Editing a minibinder against a nuclear transport factor 2 family protein

The target is a nuclear transport factor 2 family protein from Bacteroidota.

Target sequence: MRKFFILALCLAGTASFAQSRNGKTDGQQLVTANKNPNTTADYTAITAVIDGYVEGLRLGDVAKLKKAFHKDAIMYGFMGVGTLEGSVDNLYDFVAKHGPAAGVTSYISILHKTANTAMVLVELEGVSSTENSTDYLSLMYKEGEWKIISKVFHLWKK

Starting binder sequence: MEEVLRKGDLRATVRQERTPTLAKVTILVRDRKTDRILIQIQFTRPISPDEDADLSEEEIWDIVLRRLR

Modelled complex:
């Protein structure tokens, strides 16, 4: 069963090194096209980052949140009768103060991406017992990983 | 398990996975003419262990078409 994937090891290759050229070819095509790609590998990686964000909220786990967000990420949005603006540290402070969103569920829509950037809509239900959220997330691929660079959100009463 | 659904110029690859308490649905939508990905949607919902959790094709297309508008 596992061995089955030896096959998957690859995309193929017998000479193994073929894998390093895939990224170069794919990246070149994506740079020249102003449209969504036709390959799925980055979609899986982006989804994993967003899943980490949602799980961080669900568990009240600031360390998980920090893995999903860039260290210099920003967060701007509307909550109740006011706003929250500035550094993503405000998210970490909010979560540390208010604890887990144990029942939170998510609808994640990856709307558009280039080779190294992405725009994602996340609709969260149950961020608290009384609130839902609409999040617009932008992501960037840098240094081997995808990270959330900005969150613009609107917190709604249920 | 993946299913491939078609409606008009759209093709959706749907994966519906579950644990005892959670169903996860992933839908990747492509334009059939260009093969470009239009959107990927993923969500989870709580379920009970005995619940039949799979969404029907009609429900999948309702979700997709609402997101594409």
């Amino acid at each position: 069963m596992r061995k089955f994937f030896i096959l998957a090891l690859c995309l193929a290759g017998t000479a193994s090194f073929a894998q390093s050229r895939n990224g170069k070819t794919d990246g070149q095509q994506l740079v020249t096209a102003n449209k969504n790609p036709n390959t799925t590998a980055d979609y899986t990686a982006i989804t994993a980052v967003i899943d980490g964000y949602v799980e961080g909220l669900r568990l009240g786990d600031v360390a998980k949140l920090k893995k999903a967000f860039h260290k210099d990420a920003i967060m701007y949005g509307f909550m109740g009768v006011g706003t929250l603006e500035g550094s993503v540290d405000n998210l970490y402070d909010f979560v540390a103060k208010h604890g887990p969103a144990a029942g939170v569920t998510s609808y994640i829509s990856i709307l558009h991406k280039t080779a190294n950037t992405a725009m994602v809509l996340v609709e969260l239900e149950g961020v608290s017992s009384t609130e839902n959220s609409t999040d617009y997330l932008s992501l960037m691929y840098k240094e081997g990983e995808w990270k959330i660079i900005s969150k613009v959100f609107h917190l709604w009463k249920k | 398990m993946e299913e491939v659904l078609r409606k008009g110029d759209l093709r959706a690859t749907v994966r519906q996975e579950r644990t005892p308490t959670l169903a996860k649905v992933t839908i990747l939508v492509r334009d059939r003419k260009t093969d470009r990905i239009l959107i990927q949607i993923q969500f989870t919902r709580p379920i009970s262990p005995d619940e039949d959790a799979d969404l029907s094709e009609e429900e999948i297309w309702d979700i997709v078409l609402r997101r594409l508008r």

All structures and binding changes described here are computed predictions, and none has been confirmed by measurement.

The first variant carries L38N. Binder L38, on the fourth strand, only grazes target L111. Is this edit bad news for binding?

Prediction: Yes, binding suffers, and the binder can no longer be placed reliably on the target. So light a contact hardly explains this, though leucine may support the strand better than polar asparagine does. The starting design remains the current lead.

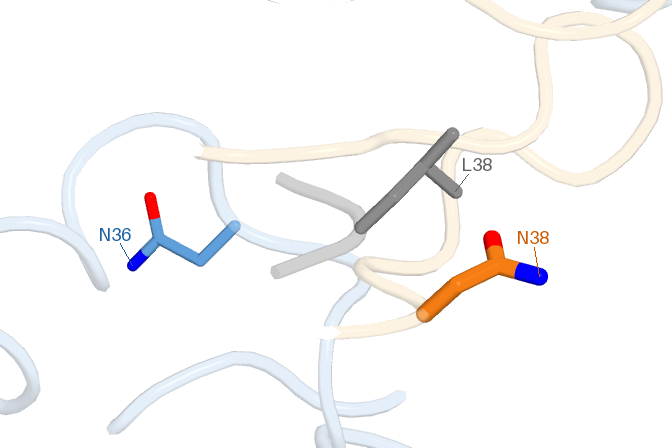
L38N near target N36, with the old side chain in gray, the new one in orange and target residues in blue. In every panel, a dashed line is a polar contact in that particular model; the discussion ignores those that don't recur across predictions.

On the same strand, binder T44 makes a backbone hydrogen bond with target S106. Following T44K, how does the binder compare with the current lead?

Prediction: It binds comparably, and the edit is not kept. Lysine only brushes S106, without the backbone bond, and binder I37 leaves target P37. The long, charged side chain seems to bring no net advantage.

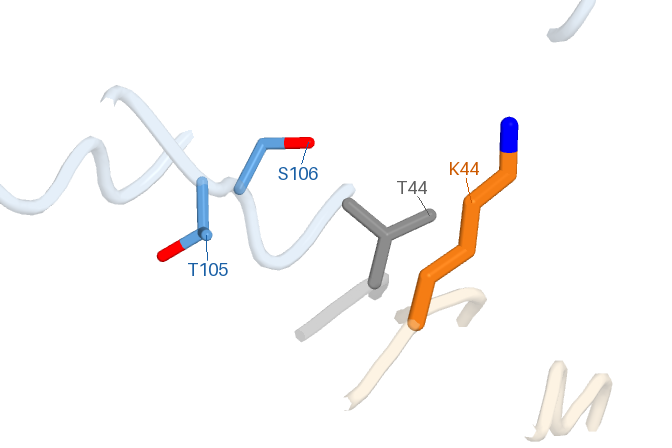
T44K beside target T105 and S106.

Binder Q40, also on the fourth strand, rests against target Y43 and I110, hydrogen-bonds to T47 and pairs its backbone with I110. Is Q40S beneficial, detrimental or neutral?

Prediction: Detrimental, with no dependable bound arrangement. Serine is polar too, but probably too short to lie along Y43 and reach T47. The edit is dropped.

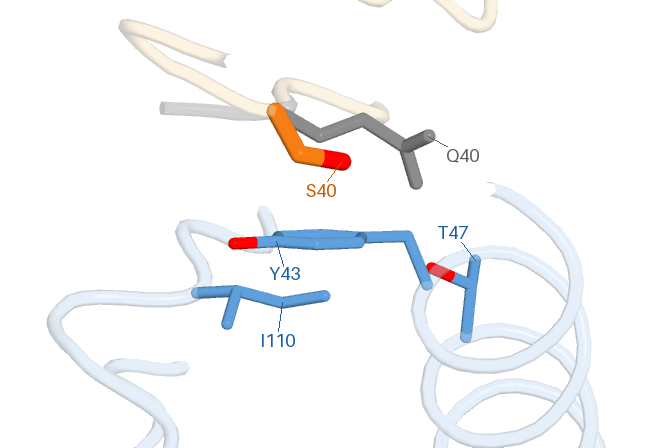
Q40S with target Y43, T47 and I110.

T44A replaces the binder threonine whose backbone bonds to target S106. Good or bad for binding?

Prediction: Very good, and this variant becomes the current lead. Alanine keeps the backbone bond. Binder K24 gains a salt bridge to target D51, binder Q42 meets target T47, and binder R45 meets target T105, while binder I37 and Q40 give up some packing. A small side chain may let the strands settle together, which lysine did not achieve.

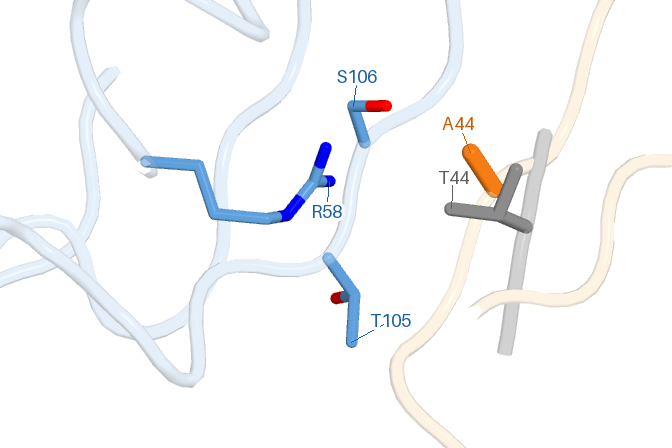
T44A with target R58, T105 and S106.

In the current lead, binder L22 on the third strand leans against target R58. Does L22N strengthen binding?

Prediction: No, binding gets much weaker, so leucine stays. Asparagine holds no lasting contact with the target. Binder R67 gains a hydrogen bond to target S109, but the K24 salt bridge and the A44 backbone bond are among the binder's losses. Leucine probably steadies this edge by covering the hydrocarbon part of the arginine.

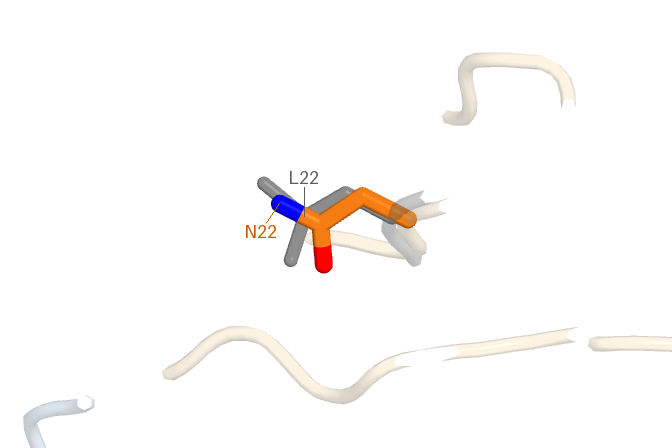
L22N, with the earlier binder superimposed on the variant's pose.

Binder R67, in the helix, forms a salt bridge with target E123. Is R67F bad news for binding?

Prediction: Yes, binding falls, and the edit is set aside. Phenylalanine touches target Y107, L121 and E123, and binder R66 pairs with target E125. These gains apparently cannot replace a positive charge beside E123.

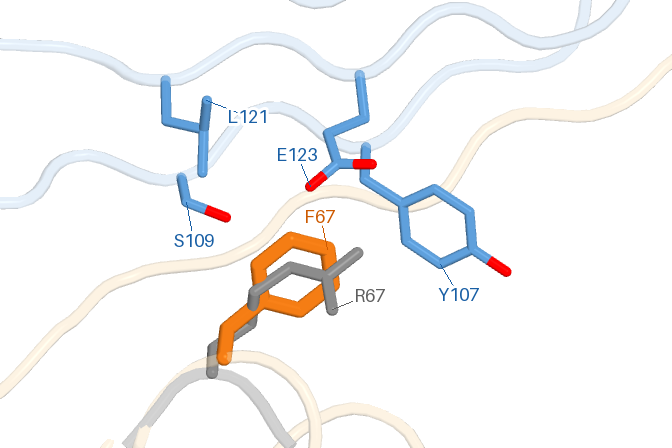
R67F among target Y107, S109, L121 and E123.

Binder Q42, on the fourth strand, lies against target T47 and I108 and bonds to the I108 backbone. Following Q42Y, how does the binder compare with the current lead?

Prediction: It binds better and takes over as the current lead. Tyrosine keeps those contacts and also reaches target D51, although binder K24 loses its salt bridge there. Binder I39 now meets target S109, and binder F43 meets target T105. The broad ring likely covers more of the target's helix while the backbone stays paired.

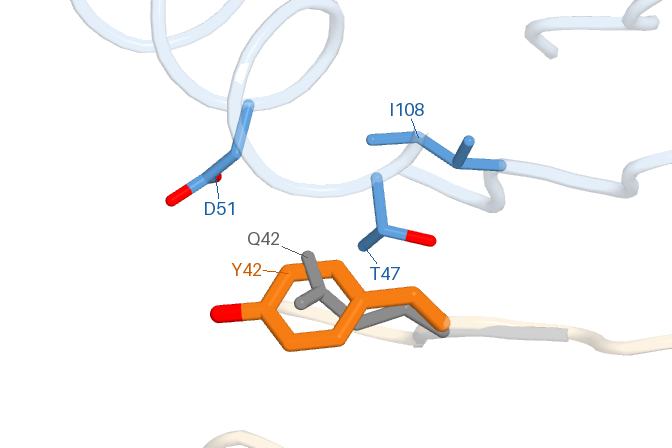
Q42Y with target T47, D51 and I108.

With Y42 in place, binder R67 rests on target Y107 as well as pairing with E123. In this setting, is R67F beneficial, detrimental or neutral?

Prediction: Strongly detrimental, so arginine is retained. The ring again contacts target Y107, L121 and E123, and binder R66 again finds target E125. Arginine probably suits this site because it offers both a surface for the tyrosine and a charge for the glutamate.

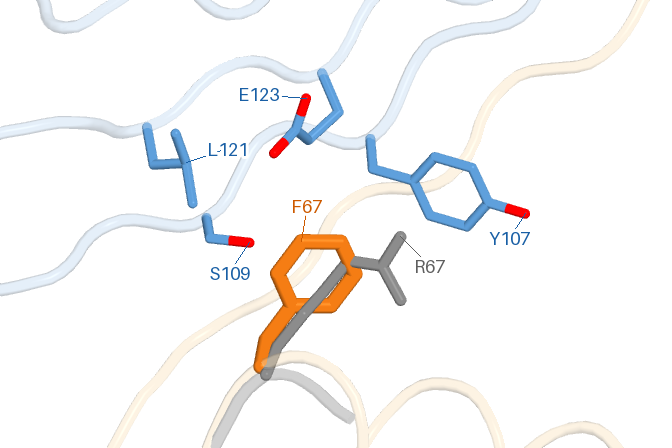
R67F in the Y42 background, with target Y107, S109, L121 and E123.

Binder I39, on the fourth strand, sits against target S109. Good or bad for binding: I39F?

Prediction: Very bad, and the edit is discarded. The binder shifts, leaving phenylalanine only skimming target Y43 and I110. Some contacts appear, including the salt bridge from binder K24 to target D51, but binder I63 and R67 both come off target Y107. The ring may be too bulky for the space isoleucine fills.

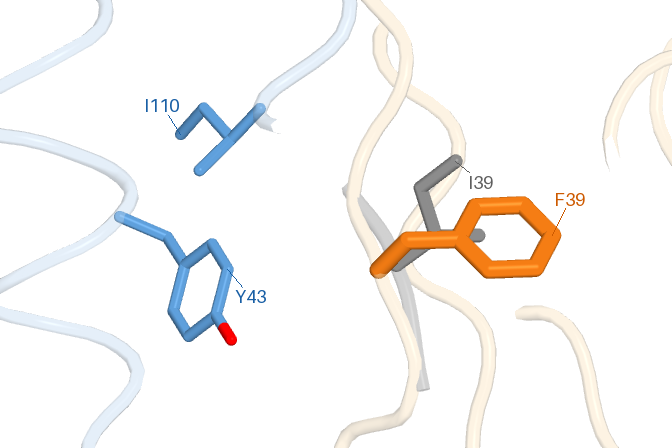
I39F with target Y43 and I110, the earlier binder superimposed on the variant's pose.

Binder I37, in the loop before the fourth strand, nestles against target N38 and Y43. Does I37D strengthen binding?

Prediction: No, binding gets far weaker, and no trustworthy pose emerges. A short, charged side chain is probably a poor substitute for a hydrophobic one next to the tyrosine ring. The current lead stands.

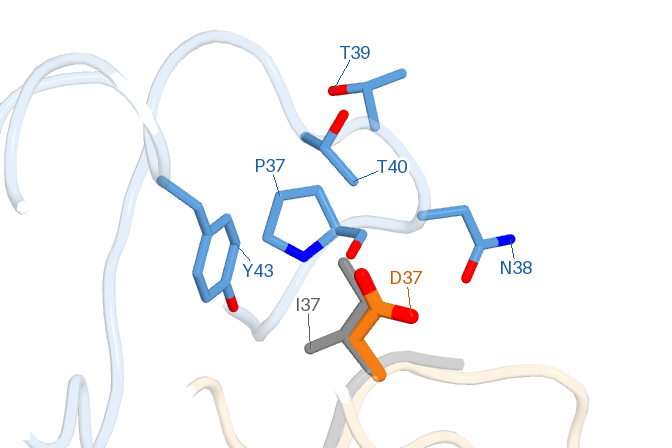
I37D laid onto the earlier design's pose, with target P37, N38, T39, T40 and Y43.

Its neighbor in the loop, binder R36, makes only glancing contact with target P37 and N38. Is R36N bad news for binding?

Prediction: No, it is neutral news, and the current lead is unchanged. Asparagine makes no persistent target contact, which suggests that the arginine was contributing little.

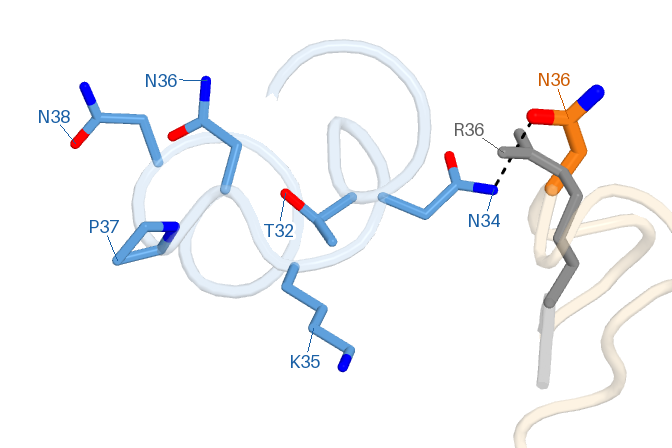
R36N near target T32, N34, K35, N36, P37 and N38.

R36Q puts glutamine in place of that same arginine, which skims target P37 and N38. How does this variant compare with the current lead?

Prediction: It binds comparably and is not carried forward. Glutamine lightly touches target N36 and N38. With both amides tolerated, a positive charge seems unnecessary here.

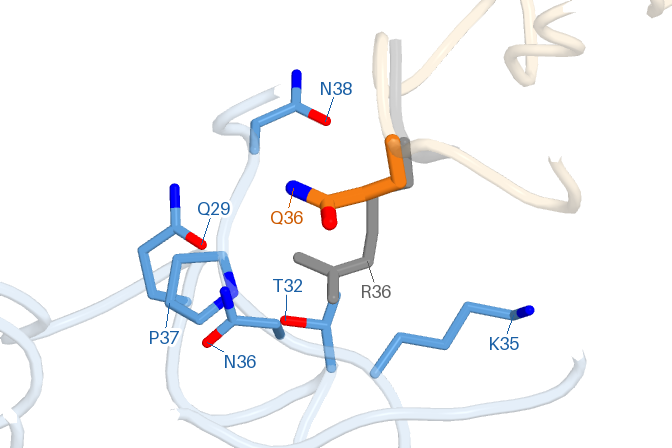
R36Q near target Q29, T32, K35, N36, P37 and N38.

Toward the end of the fourth strand, binder P46 fits against target G103, V104 and T105. Is P46L beneficial, detrimental or neutral?

Prediction: Detrimental, so proline stays. Leucine finds no stable partner on the target. Binder I39 gains target L111, but binder L22, Y42 and F43 lose target R58, D51 and T105, respectively. Proline's compact, rigid ring may hold this end in a shape that matches the target.

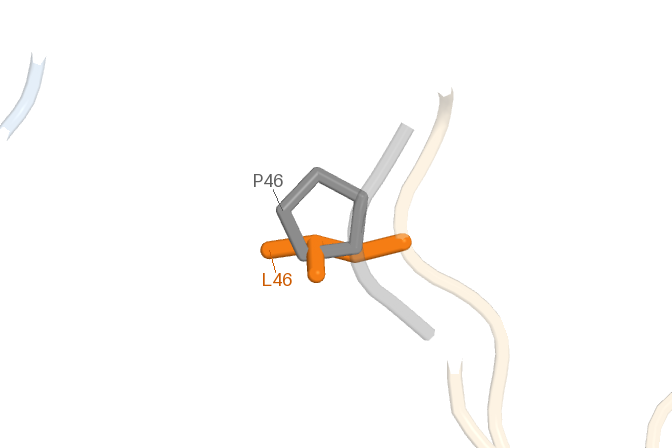
P46L, with the earlier binder superimposed on the variant's pose.

Binder A44 makes the backbone hydrogen bond to target S106. Good or bad for binding: A44V?

Prediction: Very bad, and alanine is kept. Valine merely grazes S106, and the backbone bond disappears. Binder Y42 gains a hydrogen bond to target D51, but binder L22, F43 and P46 all lose contacts. Threonine, lysine and valine are all larger than alanine, so limited room is a plausible common explanation.

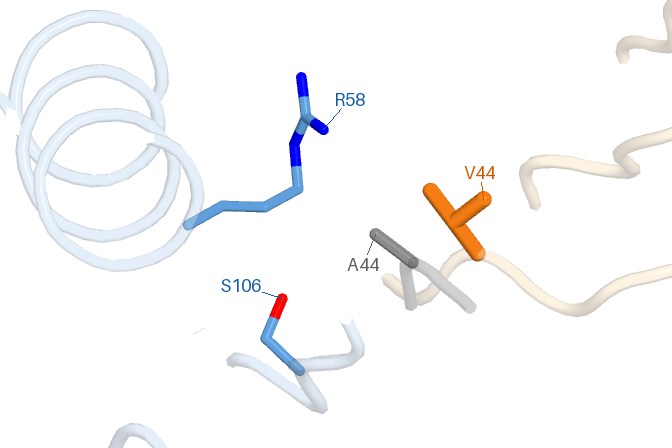
A44V with target R58 and S106.

Binder Q40 lies along target Y43, hydrogen-bonds to T47 and pairs with the I110 backbone. Does Q40L strengthen binding?

Prediction: No, binding gets much weaker, and the binder's placement becomes uncertain. Leucine offers bulk without a polar tip, whereas serine offered polarity without reach. The site appears to need both, and glutamine stays.

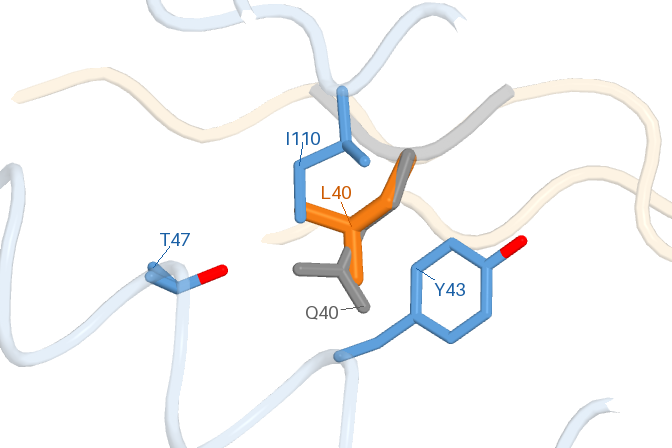
Q40L with target Y43, T47 and I110.

Binder F43, on the fourth strand, contacts target T105 and Y107. Is F43V bad news for binding?

Prediction: No, good news: binding rises, and this variant is now the current lead. Valine keeps Y107 and lets go of T105, so the contacts alone do not explain the gain. Its strong preference for strand geometry, or its smaller size, may help.

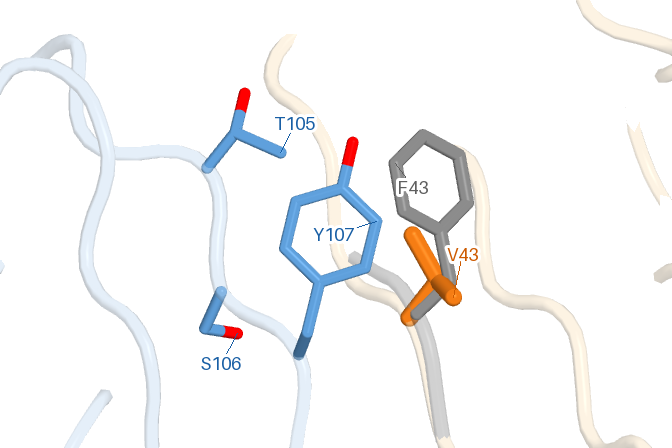
F43V with target T105, S106 and Y107.

In this current lead, binder I37 rests against target P37 and Y43. Following I37D, how does the binder compare?

Prediction: It binds worse, and the edit is left behind. The pose moves, with aspartate touching Y43 but not P37, and binder L28 also coming against target Y43. As before, a carboxylate seems ill-suited to this largely nonpolar patch.

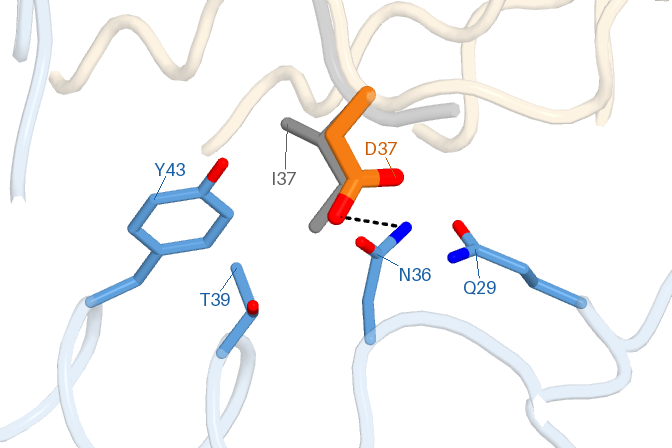
I37D with target Q29, N36, T39 and Y43, the earlier binder superimposed on the variant's pose.

I37E places a longer acidic side chain where binder I37 meets target P37 and Y43. Is it beneficial, detrimental or neutral?

Prediction: Strongly detrimental, so isoleucine remains. Glutamate also keeps Y43 and loses P37. Extra length does not help, which points to charge or lost hydrophobic packing as the likely problem for both acids.

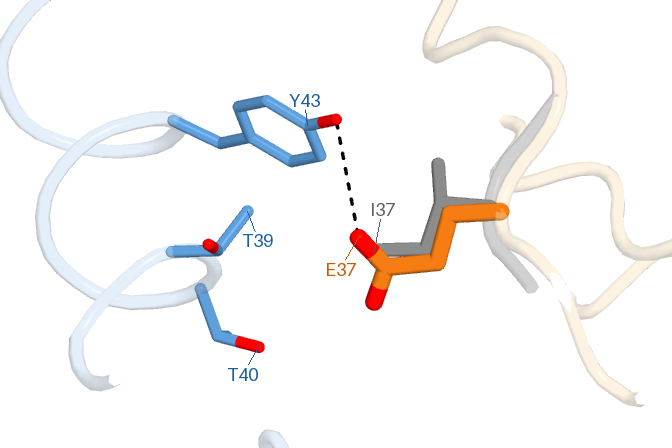
I37E with target T39, T40 and Y43, the earlier binder superimposed on the variant's pose.

The best design overall carries T44A, Q42Y and F43V. It is predicted to bind far better than the starting design, with a confidently modelled interface.

Final binder sequence: MEEVLRKGDLRATVRQERTPTLAKVTILVRDRKTDRILIQIYVARPISPDEDADLSEEEIWDIVLRRLR

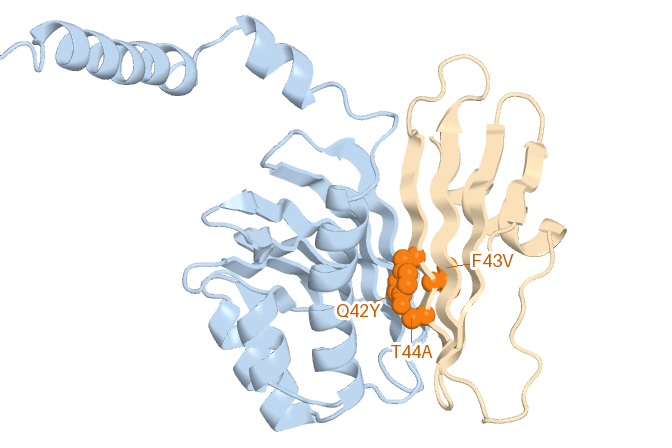
The whole final complex, with the target in pale blue, the binder in pale orange and side chains that differ from the start as orange spheres.

For this target, the predictions favor a binder strand paired with the target's own, through backbone bonds from binder Q40, Y42 and A44 to target I110, I108 and S106. Along that binder strand, they favor a long polar side chain at 40 that reaches target T47, a tyrosine at 42 covering target T47 and D51, and a very small residue at 44. Compact side chains also do well: isoleucine at 39 against target S109, valine at 43 against target Y107, and proline at 46 against target G103 to T105.

Around the strand, the predictions favor hydrophobic residues at binder 22, against target R58, and at binder 37, against target P37 and Y43. Binder R67 supplies a positive charge for target E123 and joins binder I63 against target Y107. Binder position 36 tolerates either amide tried.

The changes to avoid in the binder, by these predictions, are acids at 37, asparagine at 22 or 38, serine or leucine at 40, phenylalanine at 39 or 67, leucine at 46, and the larger side chains tried in place of alanine at 44.